# Design review: an antibody Fv against a cupin barrel

The target was a Cupin 2 conserved barrel domain-containing protein from Dictyobacter alpinus.

Target sequence: MVEELKASDQSEAQLPHYMTLSDALALAQFEDTKPHVQLISEKDDVRVVLFSFKAGQRLRDHHTSHCIIVQSVQGDLVFSTSDCTARLRPGMVLQLDAHVVHGVVAQTDAIMLLMML

Starting Fv: VH: DVQLQESGPSLVKPSQTLSLTCSVTGDSDLIGDWSWIRKFPGNRLEYMGYVNEFGEKYYNPSLKSRISITRDTSKNQYYLDLNSVTTEDTATYYCANLDLEYWGQGTLVTVSA VL: DIVLTQSPATLSVTPGNSVSLSCRASQSVRKFVHWYQQKSHESPRLLIKYATRRESGIPSRFSGSGSGTDFTLSINSVETEDFGMYFCQQDYDDNMTFGGGTKLEIK

The two are predicted to dock like this:
């Protein structure tokens, strides 16, 4: 019995049109005065946004008509609403209803994903 | 802080395109989402639309067939084009951030033959 | 469209007296109403955000109240520098609208 063994293929390949794949840590870029913000995927009105913060940078209080899901990929953030603050450490997942005013402050250099549904 | 300044012609003929530029300068922690607003004679304000950090746009439905808002992030400039203007488009035009906290000085555009 | 109706259209007041300006929305906007002052030859100035939050640098004589459809801007002991136009604005969704304005003038 000789099985044809293929090495695990980790090289870049052109992806099918129904798929996107992004490396958030490799994409992260930082700015001196404000968070760096980039849209990394948009399909069927779902948007995936990557934020890169230097420590102390913030997203000012705002709201949206969309539900959002937020995850720290790296670093620590404080997520706040009018009634609550929550620390967002890597691996924690936060879901927020539409029309809730919120803000974010980076405690360390941080990389945050935001999915807008 | 941040400073916004509108520039462009003060007189435009009917049926032409009104084209304005918003230049953004100064240090701020603002994400690059920018709005256009106009004030008609008689003090009525109308929100016209925005362009966001990703180049995505929202347009007021009353203007949707005539308006275009674009950006050049390398110049930190944002543009308003309003097609097929009439005398009813005579107004003072403002640019502002999305939350309407910081406003430019405004520029009066008169549409007249 | 969410229509914001401001009343009265004109309000005459002697300095030192207090006034209330009304803004009514055609449907609930929760607390997403904001108040602006515009004096002659100036750009609008944000006074109150989210119905009640006074912005930095705004004198304490200005206050906002309300939620849902009915909103009020109150100016306690009007000063001569307060005369001008006042607008409410909603941003409940992307289709942002302004009220028609209230002119505050000296009696």
């Amino acid at each position: 019995m000789v099985e044809e063994l293929k090495a695990s293929d980790q090289s870049e390949a052109q992806l099918p049109h129904y798929m996107t794949l992004s490396d958030a840590l490799a994409l992260a870029q930082f700015e001196d005065t404000k968070p760096h913000v980039q849209l990394i995927s948009e399909k069927d009105d779902v948007r995936v946004v990557l934020f890169s913060f230097k420590a102390g940078q913030r997203l000012r209080d705002h709201h949206t008509s969309h539900c959002i899901i937020v995850q720290s990929v790296q670093g620590d953030l404080v997520f706040s609403t009018s009634d609550c603050t929550a620390r967002l450490r890597p691996g924690m997942v936060l879901q927020l209803d539409a029309h809730v005013v919120h803000g974010v402050v980076a405690q360390t250099d941080a990389i945050m994903l935001l999915m807008m549904l | 802080d941040v400073q916004l300044q509108e520039s462009g012609p003060s007189l435009v003929k009917p049926s032409q395109t009104l084209s304005l530029t918003c230049s953004v300068t100064g240090d701020s922690d603002l994400i690059g989402d920018w709005s256009w607003i106009r004030k008609f004679p008689g003090n009525r304000l109308e929100y016209m639309g925005y362009v966001n950090e990703f180049g995505e746009k929202y347009y007021n439905p009353s203007l949707k067939s005539r308006i275009s808002i674009t950006r050049d992030t390398s110049k930190n400039q944002y543009y308003l084009d309003l097609n097929s203007v009439t005398t009813e488009d005579t107004a003072t035009y403002y640019c502002a951030n999305l939350d309407l906290e910081y406003w430019g000085q405004g520029t009066l555009v008169t549409v007249s033959a | 469209d969410i229509v914001l109706t401001q009343s009265p259209a004109t309000l005459s007041v002697t300095p030192g007296n207090s006034v209330s300006l009304s803004c009514r929305a055609s449907q609930s906007v929760r607390k997403f109403v904001h108040w602006y002052q515009q004096k002659s030859h100036e750009s609008p100035r944000l006074l109150i955000k989210y119905a009640t939050r006074r912005e930095s640098g705004i004198p304490s004589r200005f206050s906002g109240s309300g939620s849902g459809t009915d909103f009020t801007l109150s100016i306690n002991s009007v000063e001569t520098e307060d005369f001008g136009m006042y607008f409410c604005q909603q941003d409940y969704d992307d289709n942002m609208t302004f009220g028609g304005g209230t002119k505050l003038e000296i009696k």

Numbering is sequential along each chain. H: and L: mark the heavy and light chains, and unprefixed residues belong to the target. All structures and effects came from comparing computed models, and none was measured.

The starting heavy chain lay across the target's strands, with H:Phe54 on Val37, Gln38, Leu39 and Val49, and H:Ile31 on Val37 and Leu59. Salt bridges joined H:Asp29 to Arg58, H:Glu56 to Arg47, H:Glu101 to Arg60 and L:Arg53 to Asp61. The light chain covered the loop residues His63, His99 and Val101. Each step modified the incumbent, the best design so far.

## 1. CDR-H2

H:F54Y/E56R was predicted to be beneficial and became the incumbent. H:Tyr54 kept most of the old ring's packing and added a hydrogen bond to Arg47. H:Glu56 had paired with Arg47 while close to Glu42; arginine reversed this, pairing with Glu42 and lying against the like-charged Arg47. Either change could explain the gain.

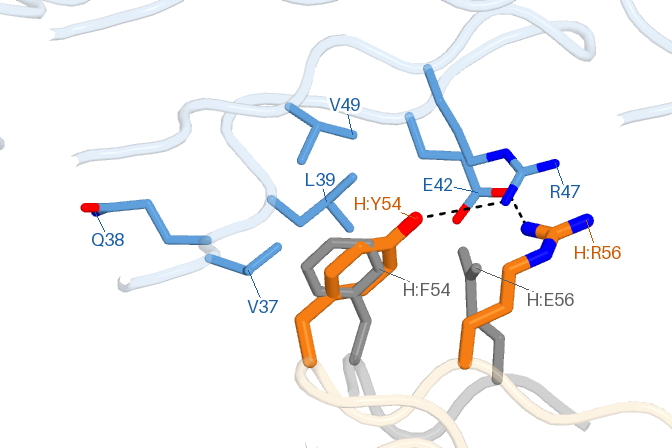
H:F54Y/E56R near Val37, Glu42 and Arg47, with old side chains gray, new ones orange and target residues blue. These views use one predicted model apiece and draw its polar contacts as dashes; a bond that most other predictions lack is treated as absent in the text.

## 2. CDR-H3, L1 and L2

H:E101Q with L:F32I/Y50M was expected to reduce affinity sharply. No reliable pose emerged. The changes removed a charge paired with Arg60, the L:Phe32 ring on His63, His99 and Val101, and the L:Tyr50 ring on Val101. Any of these losses could have mattered.

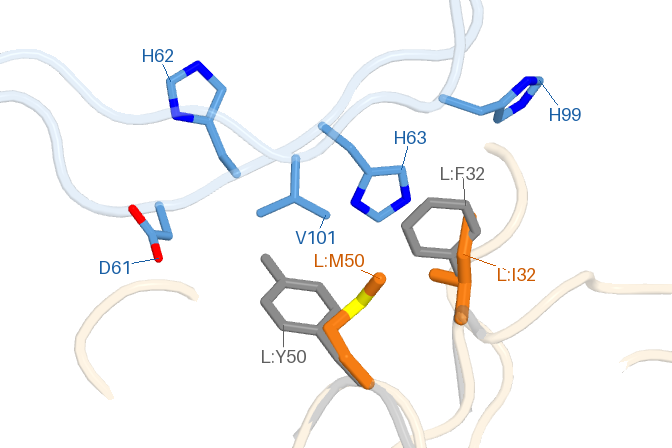
L:F32I/Y50M overlaid on the earlier pose, near His63, His99 and Val101.

## 3. CDR-H3, L1 and L2

With H:Y102L and L:R30G/Y50D, predicted binding was much weaker. The pose shifted, and none of the new residues held a steady contact. Glycine had no side chain to lay on His99, and aspartate was probably a poor partner for nonpolar Val101. H:Tyr102 had only grazed Arg60.

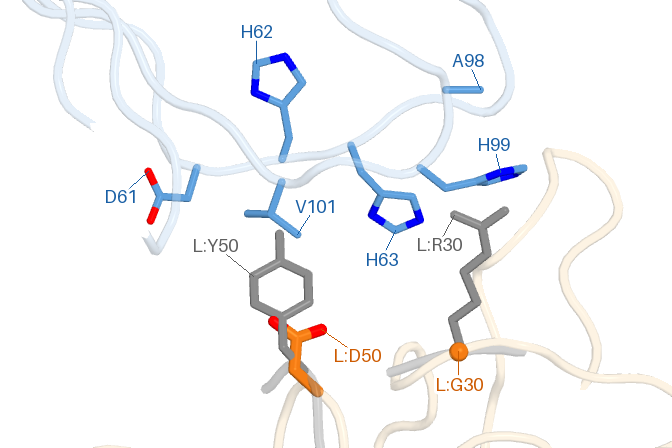
L:R30G/Y50D near His99 and Val101.

## 4. CDR-H1, H3 and L2

H:L30D/Y102W with L:Y50F underperformed in silico. H:Asp30 still rested on Arg60, H:Trp102 still just reached it, and L:Phe50 still covered Val101. These similar contacts did not explain the decline.

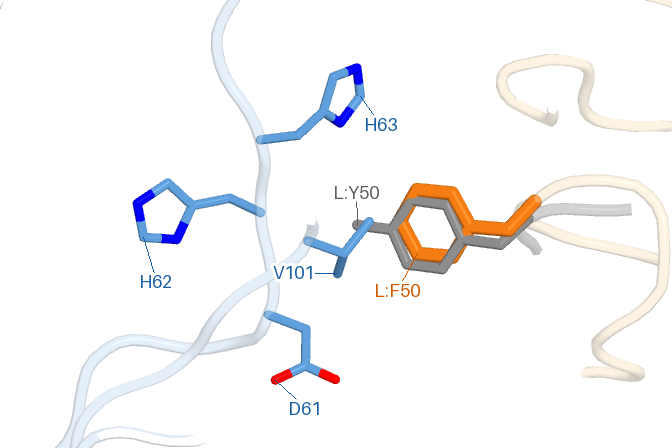
L:Y50F beside Asp61, His63 and Val101.

## 5. CDR-H1

The predicted effect of H:L30I/W34G was negative. H:Ile30 only brushed Arg60, H:Ile31 left Leu59, and H:Glu53 lost a salt bridge to Lys34. H:Trp34 had no steady target contact, so its bulk may have supported the binder's loops from within.

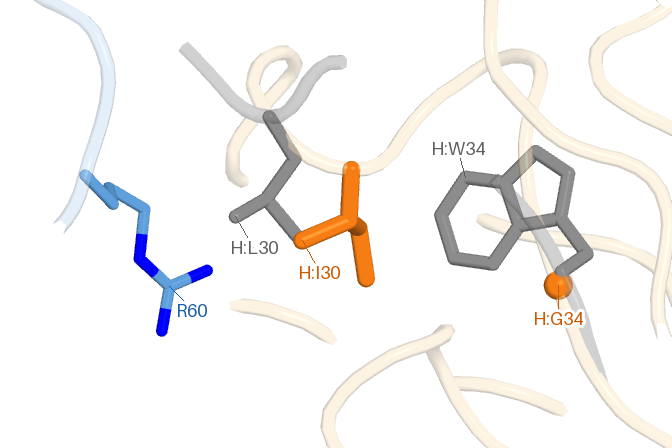
H:L30I/W34G with Arg60.

## 6. CDR-H1, H2 and H3

H:L30M/Y54V/Y102L was predicted to be strongly deleterious. H:Val54 sat on Val37, Gln38 and Leu39, but the short, nonpolar side chain lost Val49 and the Arg47 hydrogen bond. H:Met30 traded packing on Arg60 for a faint touch on Lys34, and H:Leu102 made no lasting contact.

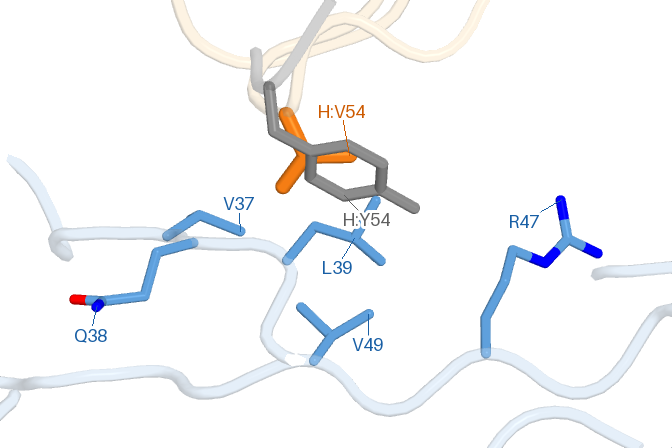
H:Y54V among Val37, Leu39, Arg47 and Val49.

## 7. CDR-H1, H3 and L3

Predicted binding was far weaker for H:I31K/E101P with L:Y92T. The complex could not be placed with confidence. Lysine put a charge where isoleucine had covered Pro35, Val37 and Leu59, proline removed an Arg60 salt bridge, and threonine replaced a ring lying on His99. All were plausible causes.

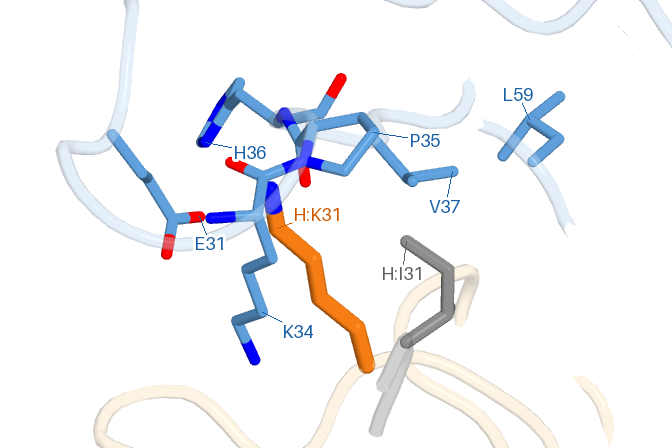
H:I31K overlaid on the earlier pose, near Pro35, Val37 and Leu59.

## 8. CDR-L1 and L3

L:R30T/D91L had a large negative predicted effect. The model found no dependable pose. L:Arg30 had rested on His99, and L:Asp91 had formed a backbone hydrogen bond with His63. Leucine may have disturbed that polar setting, although its effect was not isolated.

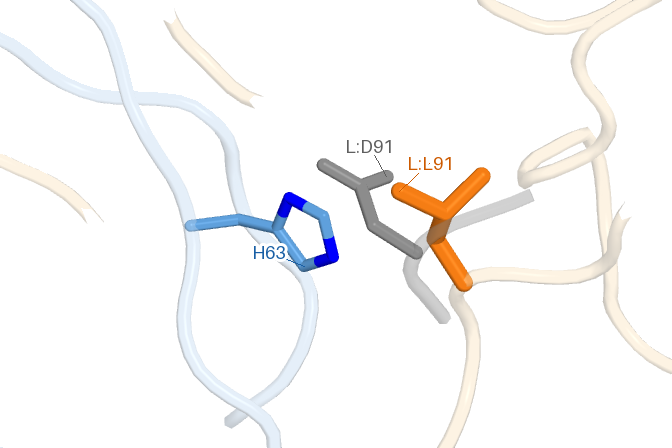
L:D91L beside His63.

## 9. CDR-H1, H3 and L1

H:L30I/E101D with L:R30E outperformed the incumbent in silico and replaced it. H:Ile30 kept the packing on Arg60, the shorter H:Asp101 kept the salt bridge, and L:Glu30 stayed on His99 despite the charge reversal. The contacts gave no clear reason for the gain. H:L30I had also appeared in step 5, which casts suspicion on H:W34G there.

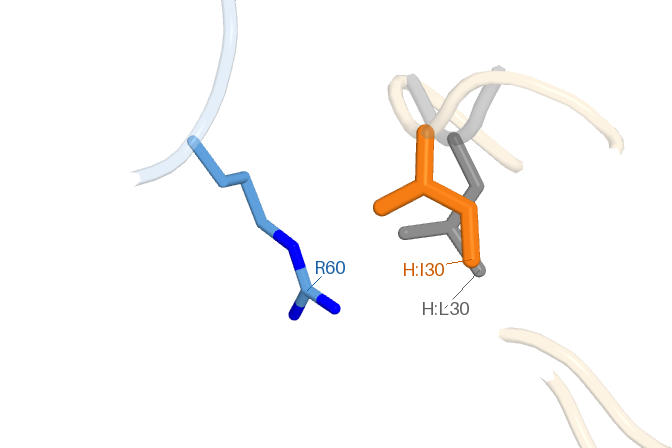
H:L30I beside Arg60.

## 10. CDR-H2 and H3

H:E53Y/G55L/D99S was expected to reduce affinity. In a shifted pose, H:Tyr53 left the glutamate's site by Glu31, Lys34 and Val37 for Leu59, His62 and the Arg60 backbone. H:Leu55 covered Val37, Gln38 and Leu39 and made a backbone hydrogen bond with Arg47, while H:Tyr54 reached Phe51 and His62. However, H:Ser99 gave up a salt bridge to Arg60 and H:Ile31 lost Val37 and Leu59, which may have outweighed the additions.

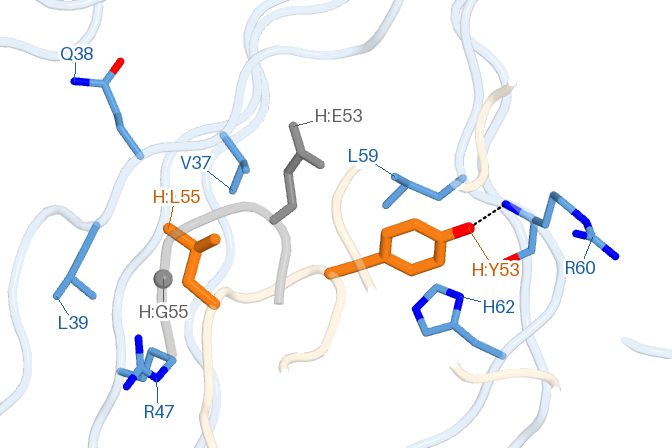
H:E53Y/G55L near Val37, Arg47, Leu59 and His62, with the old binder overlaid on the new pose.

## 11. CDR-H1 and H2

H:D33E/G55L underperformed badly in silico. H:Leu55 made the same new contacts as in step 10, and the pose again moved. H:Glu33 hardly reached Arg60, H:Ile30 came off it, and H:Ser28 lost its backbone hydrogen bond with Thr33. Extra strand coverage was apparently insufficient in this setting.

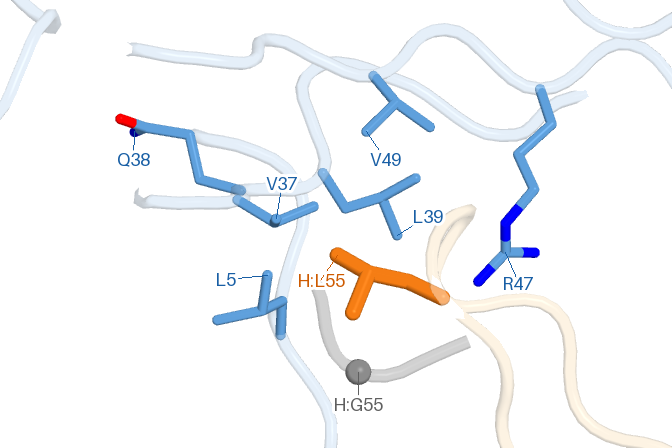
H:G55L near Val37, Leu39 and Arg47, with the old binder overlaid on the new pose.

## 12. CDR-H1 and H3

H:W34L/D99N was predicted to be deleterious. Asparagine resembles aspartate without the charge, and H:Asn99 exchanged the Arg60 salt bridge for glancing contacts with Arg60, Asp61 and His62. H:Leu34 stayed off the target, while H:Ile31 lost Val37. Both the missing charge and reduced loop support could have contributed.

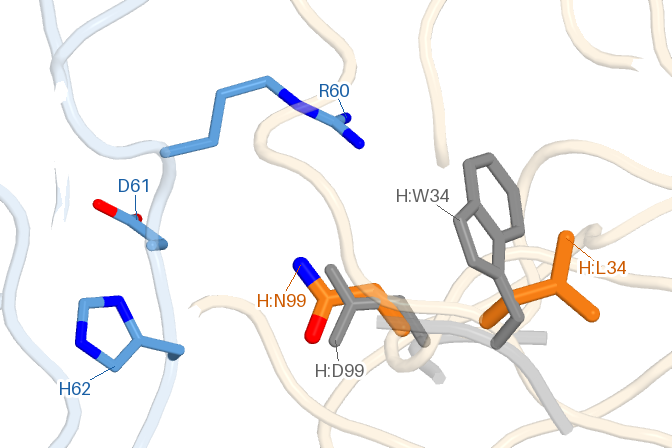
H:W34L/D99N with Arg60, Asp61 and His62.

## 13. CDR-H2, H3 and L3

For H:E53Y/D99S with L:M96Y, the predicted effect was strongly negative. H:Tyr53 lost the Lys34 salt bridge and settled on Val37, Val49 and Phe51, while H:Tyr54 left Val37. H:Ser99 and H:Ile30 both lost their hold on Arg60. L:Tyr96, like the methionine, had no steady target contact.

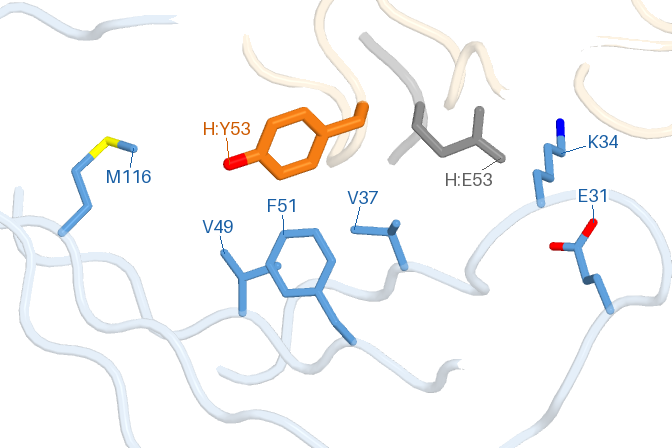
H:E53Y near Lys34, Val37, Val49 and Phe51.

## 14. CDR-H2 and H3

H:E53Y/D99S alone gave weaker predicted binding than the incumbent. H:Tyr53 lay on Val37 and Phe51, H:Tyr54 again left Val37, and the H:Asp99 salt bridge was gone. The decline was smaller than in step 13, suggesting that L:M96Y had been an indirect burden in that combination.

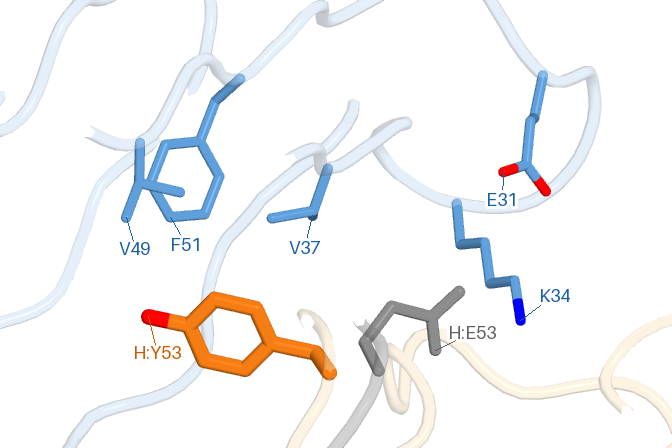
H:E53Y near Glu31, Lys34, Val37 and Phe51.

## 15. CDR-H1 and L3

H:S28M with L:Y92F/D93V was expected to lower affinity. H:Met28 kept the backbone hydrogen bond with Thr33, and L:Phe92 preserved the contacts with His99. L:Val93 lost a marginal touch on Ser65. Elsewhere, L:Asp91 gained a hydrogen bond to His63, but H:Asp29 lost its Arg58 salt bridge, a possible source of the decline.

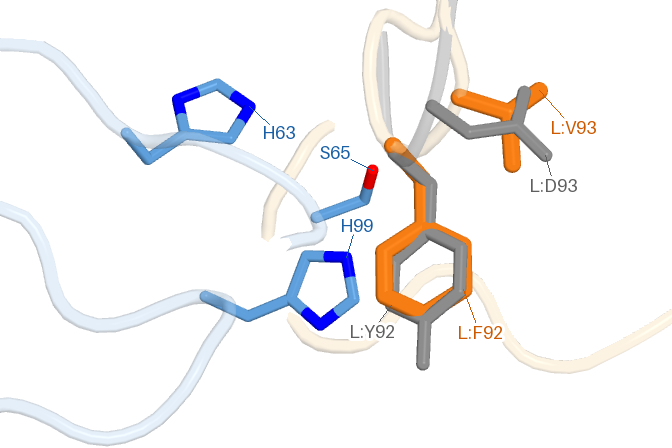
L:Y92F/D93V near His63, Ser65 and His99.

## 16. CDR-H1 and H2

H:I30E/I31E/R56I fell far below the incumbent in silico. H:Glu30 gained a salt bridge to Arg60, but H:Glu31 abandoned Val37 and Leu59, which likely suited a nonpolar partner. H:Ile56 rested on Leu39 and Arg47 and could not pair with Glu42. The links from H:Tyr54 to Arg47 and L:Arg53 to Asp61 also disappeared.

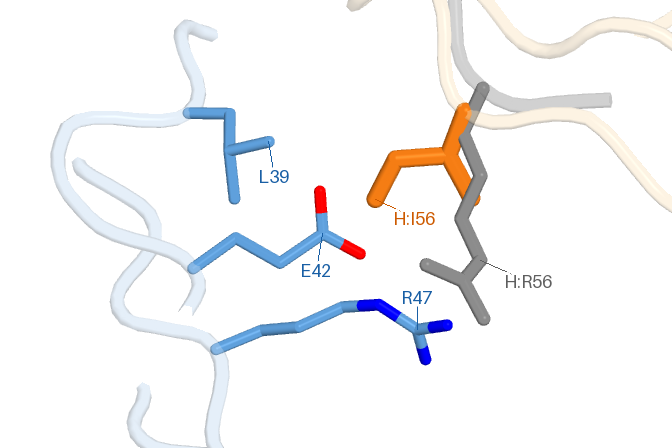
H:R56I among Leu39, Glu42 and Arg47.

## 17. CDR-L2 and L3

L:Y50K/Y92K was predicted to be severely deleterious. No trustworthy pose was obtained. Flexible, charged side chains replaced the rings on Val101 and His99, probably giving up the broad packing surface that suited those residues.

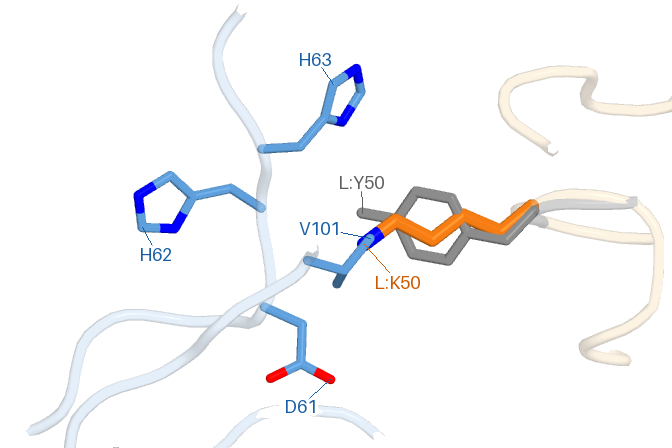
L:Y50K overlaid on the earlier pose, near Asp61, His63 and Val101.

## 18. CDR-H2 and L3

H:E53Y/G55L with L:M96Y was expected to enhance affinity and became the incumbent. H:Tyr53 moved from the Glu31 and Lys34 site to Leu59 and His62. H:Leu55 covered Val37 and Gln38, with a backbone hydrogen bond to Arg47, while L:Tyr96 stayed off the target. H:Asp29 switched from Arg58 to Arg60, and H:Ile30 and H:Ile31 engaged Lys34.

Unlike step 10, this variant kept H:Asp99 paired with Arg60, which may have let the new CDR-H2 packing pay off. It also differed by L:M96Y, so the credit could not be assigned.

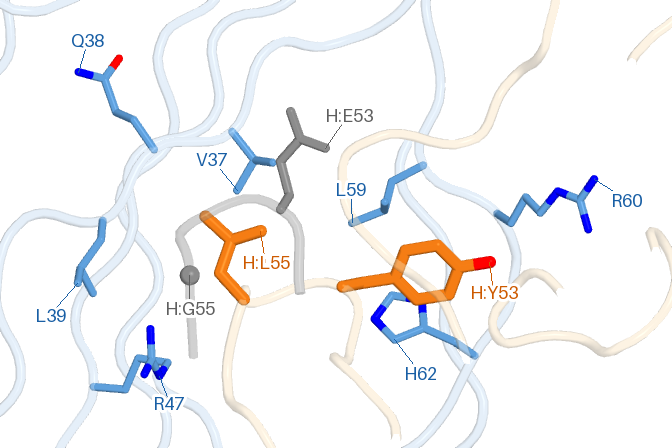
H:E53Y/G55L near Val37, Gln38, Leu59 and His62, with the old binder overlaid on the new pose.

## The resulting design

The best design came from step 18 and carried H:L30I/E53Y/F54Y/G55L/E56R/E101D with L:R30E/M96Y. Its predicted binding was much stronger than the start's, and its interface was modelled with confidence.

Final Fv: VH: DVQLQESGPSLVKPSQTLSLTCSVTGDSDIIGDWSWIRKFPGNRLEYMGYVNYYLRKYYNPSLKSRISITRDTSKNQYYLDLNSVTTEDTATYYCANLDLDYWGQGTLVTVSA VL: DIVLTQSPATLSVTPGNSVSLSCRASQSVEKFVHWYQQKSHESPRLLIKYATRRESGIPSRFSGSGSGTDFTLSINSVETEDFGMYFCQQDYDDNYTFGGGTKLEIK

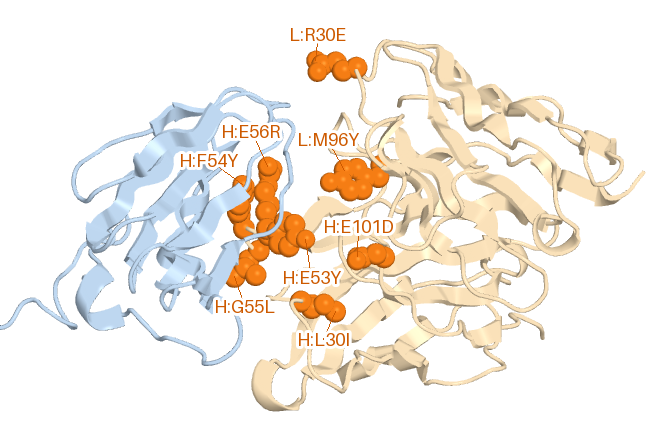
The final complex, with the target pale blue, the binder pale orange and side chains that differ from the start as orange spheres.

## What the target wants

The predictions favored aromatic and nonpolar residues against the strands. In the final model, H:Tyr54 lay among Val49, Phe51, Thr64, Leu114 and Met116 and hydrogen-bonded to His62 and His102. H:Tyr53 covered Leu59 and His62, while H:Leu55 and H:Ile31 covered Val37. H:Arg56 now paired with Asp45. H:Tyr53 and H:Leu55 came out ahead only together, alongside H:Asp99 and L:Tyr96.

On the loops, the models favored acids around Arg60, supplied by H:Asp29, H:Asp99 and H:Asp101. They also favored the rings of L:Phe32, L:Tyr50 and L:Tyr92 over His63, His99 and Val101, with polar L:Asp91 at His63.

Variants ranked lower when they neutralized H:Asp99 or the acid at H:101, put a charge at H:31, shrank H:Tyr54 or H:Trp34, or removed the light-chain rings. Each of those changes came with others, so the predictions argue for avoiding them without establishing their individual costs.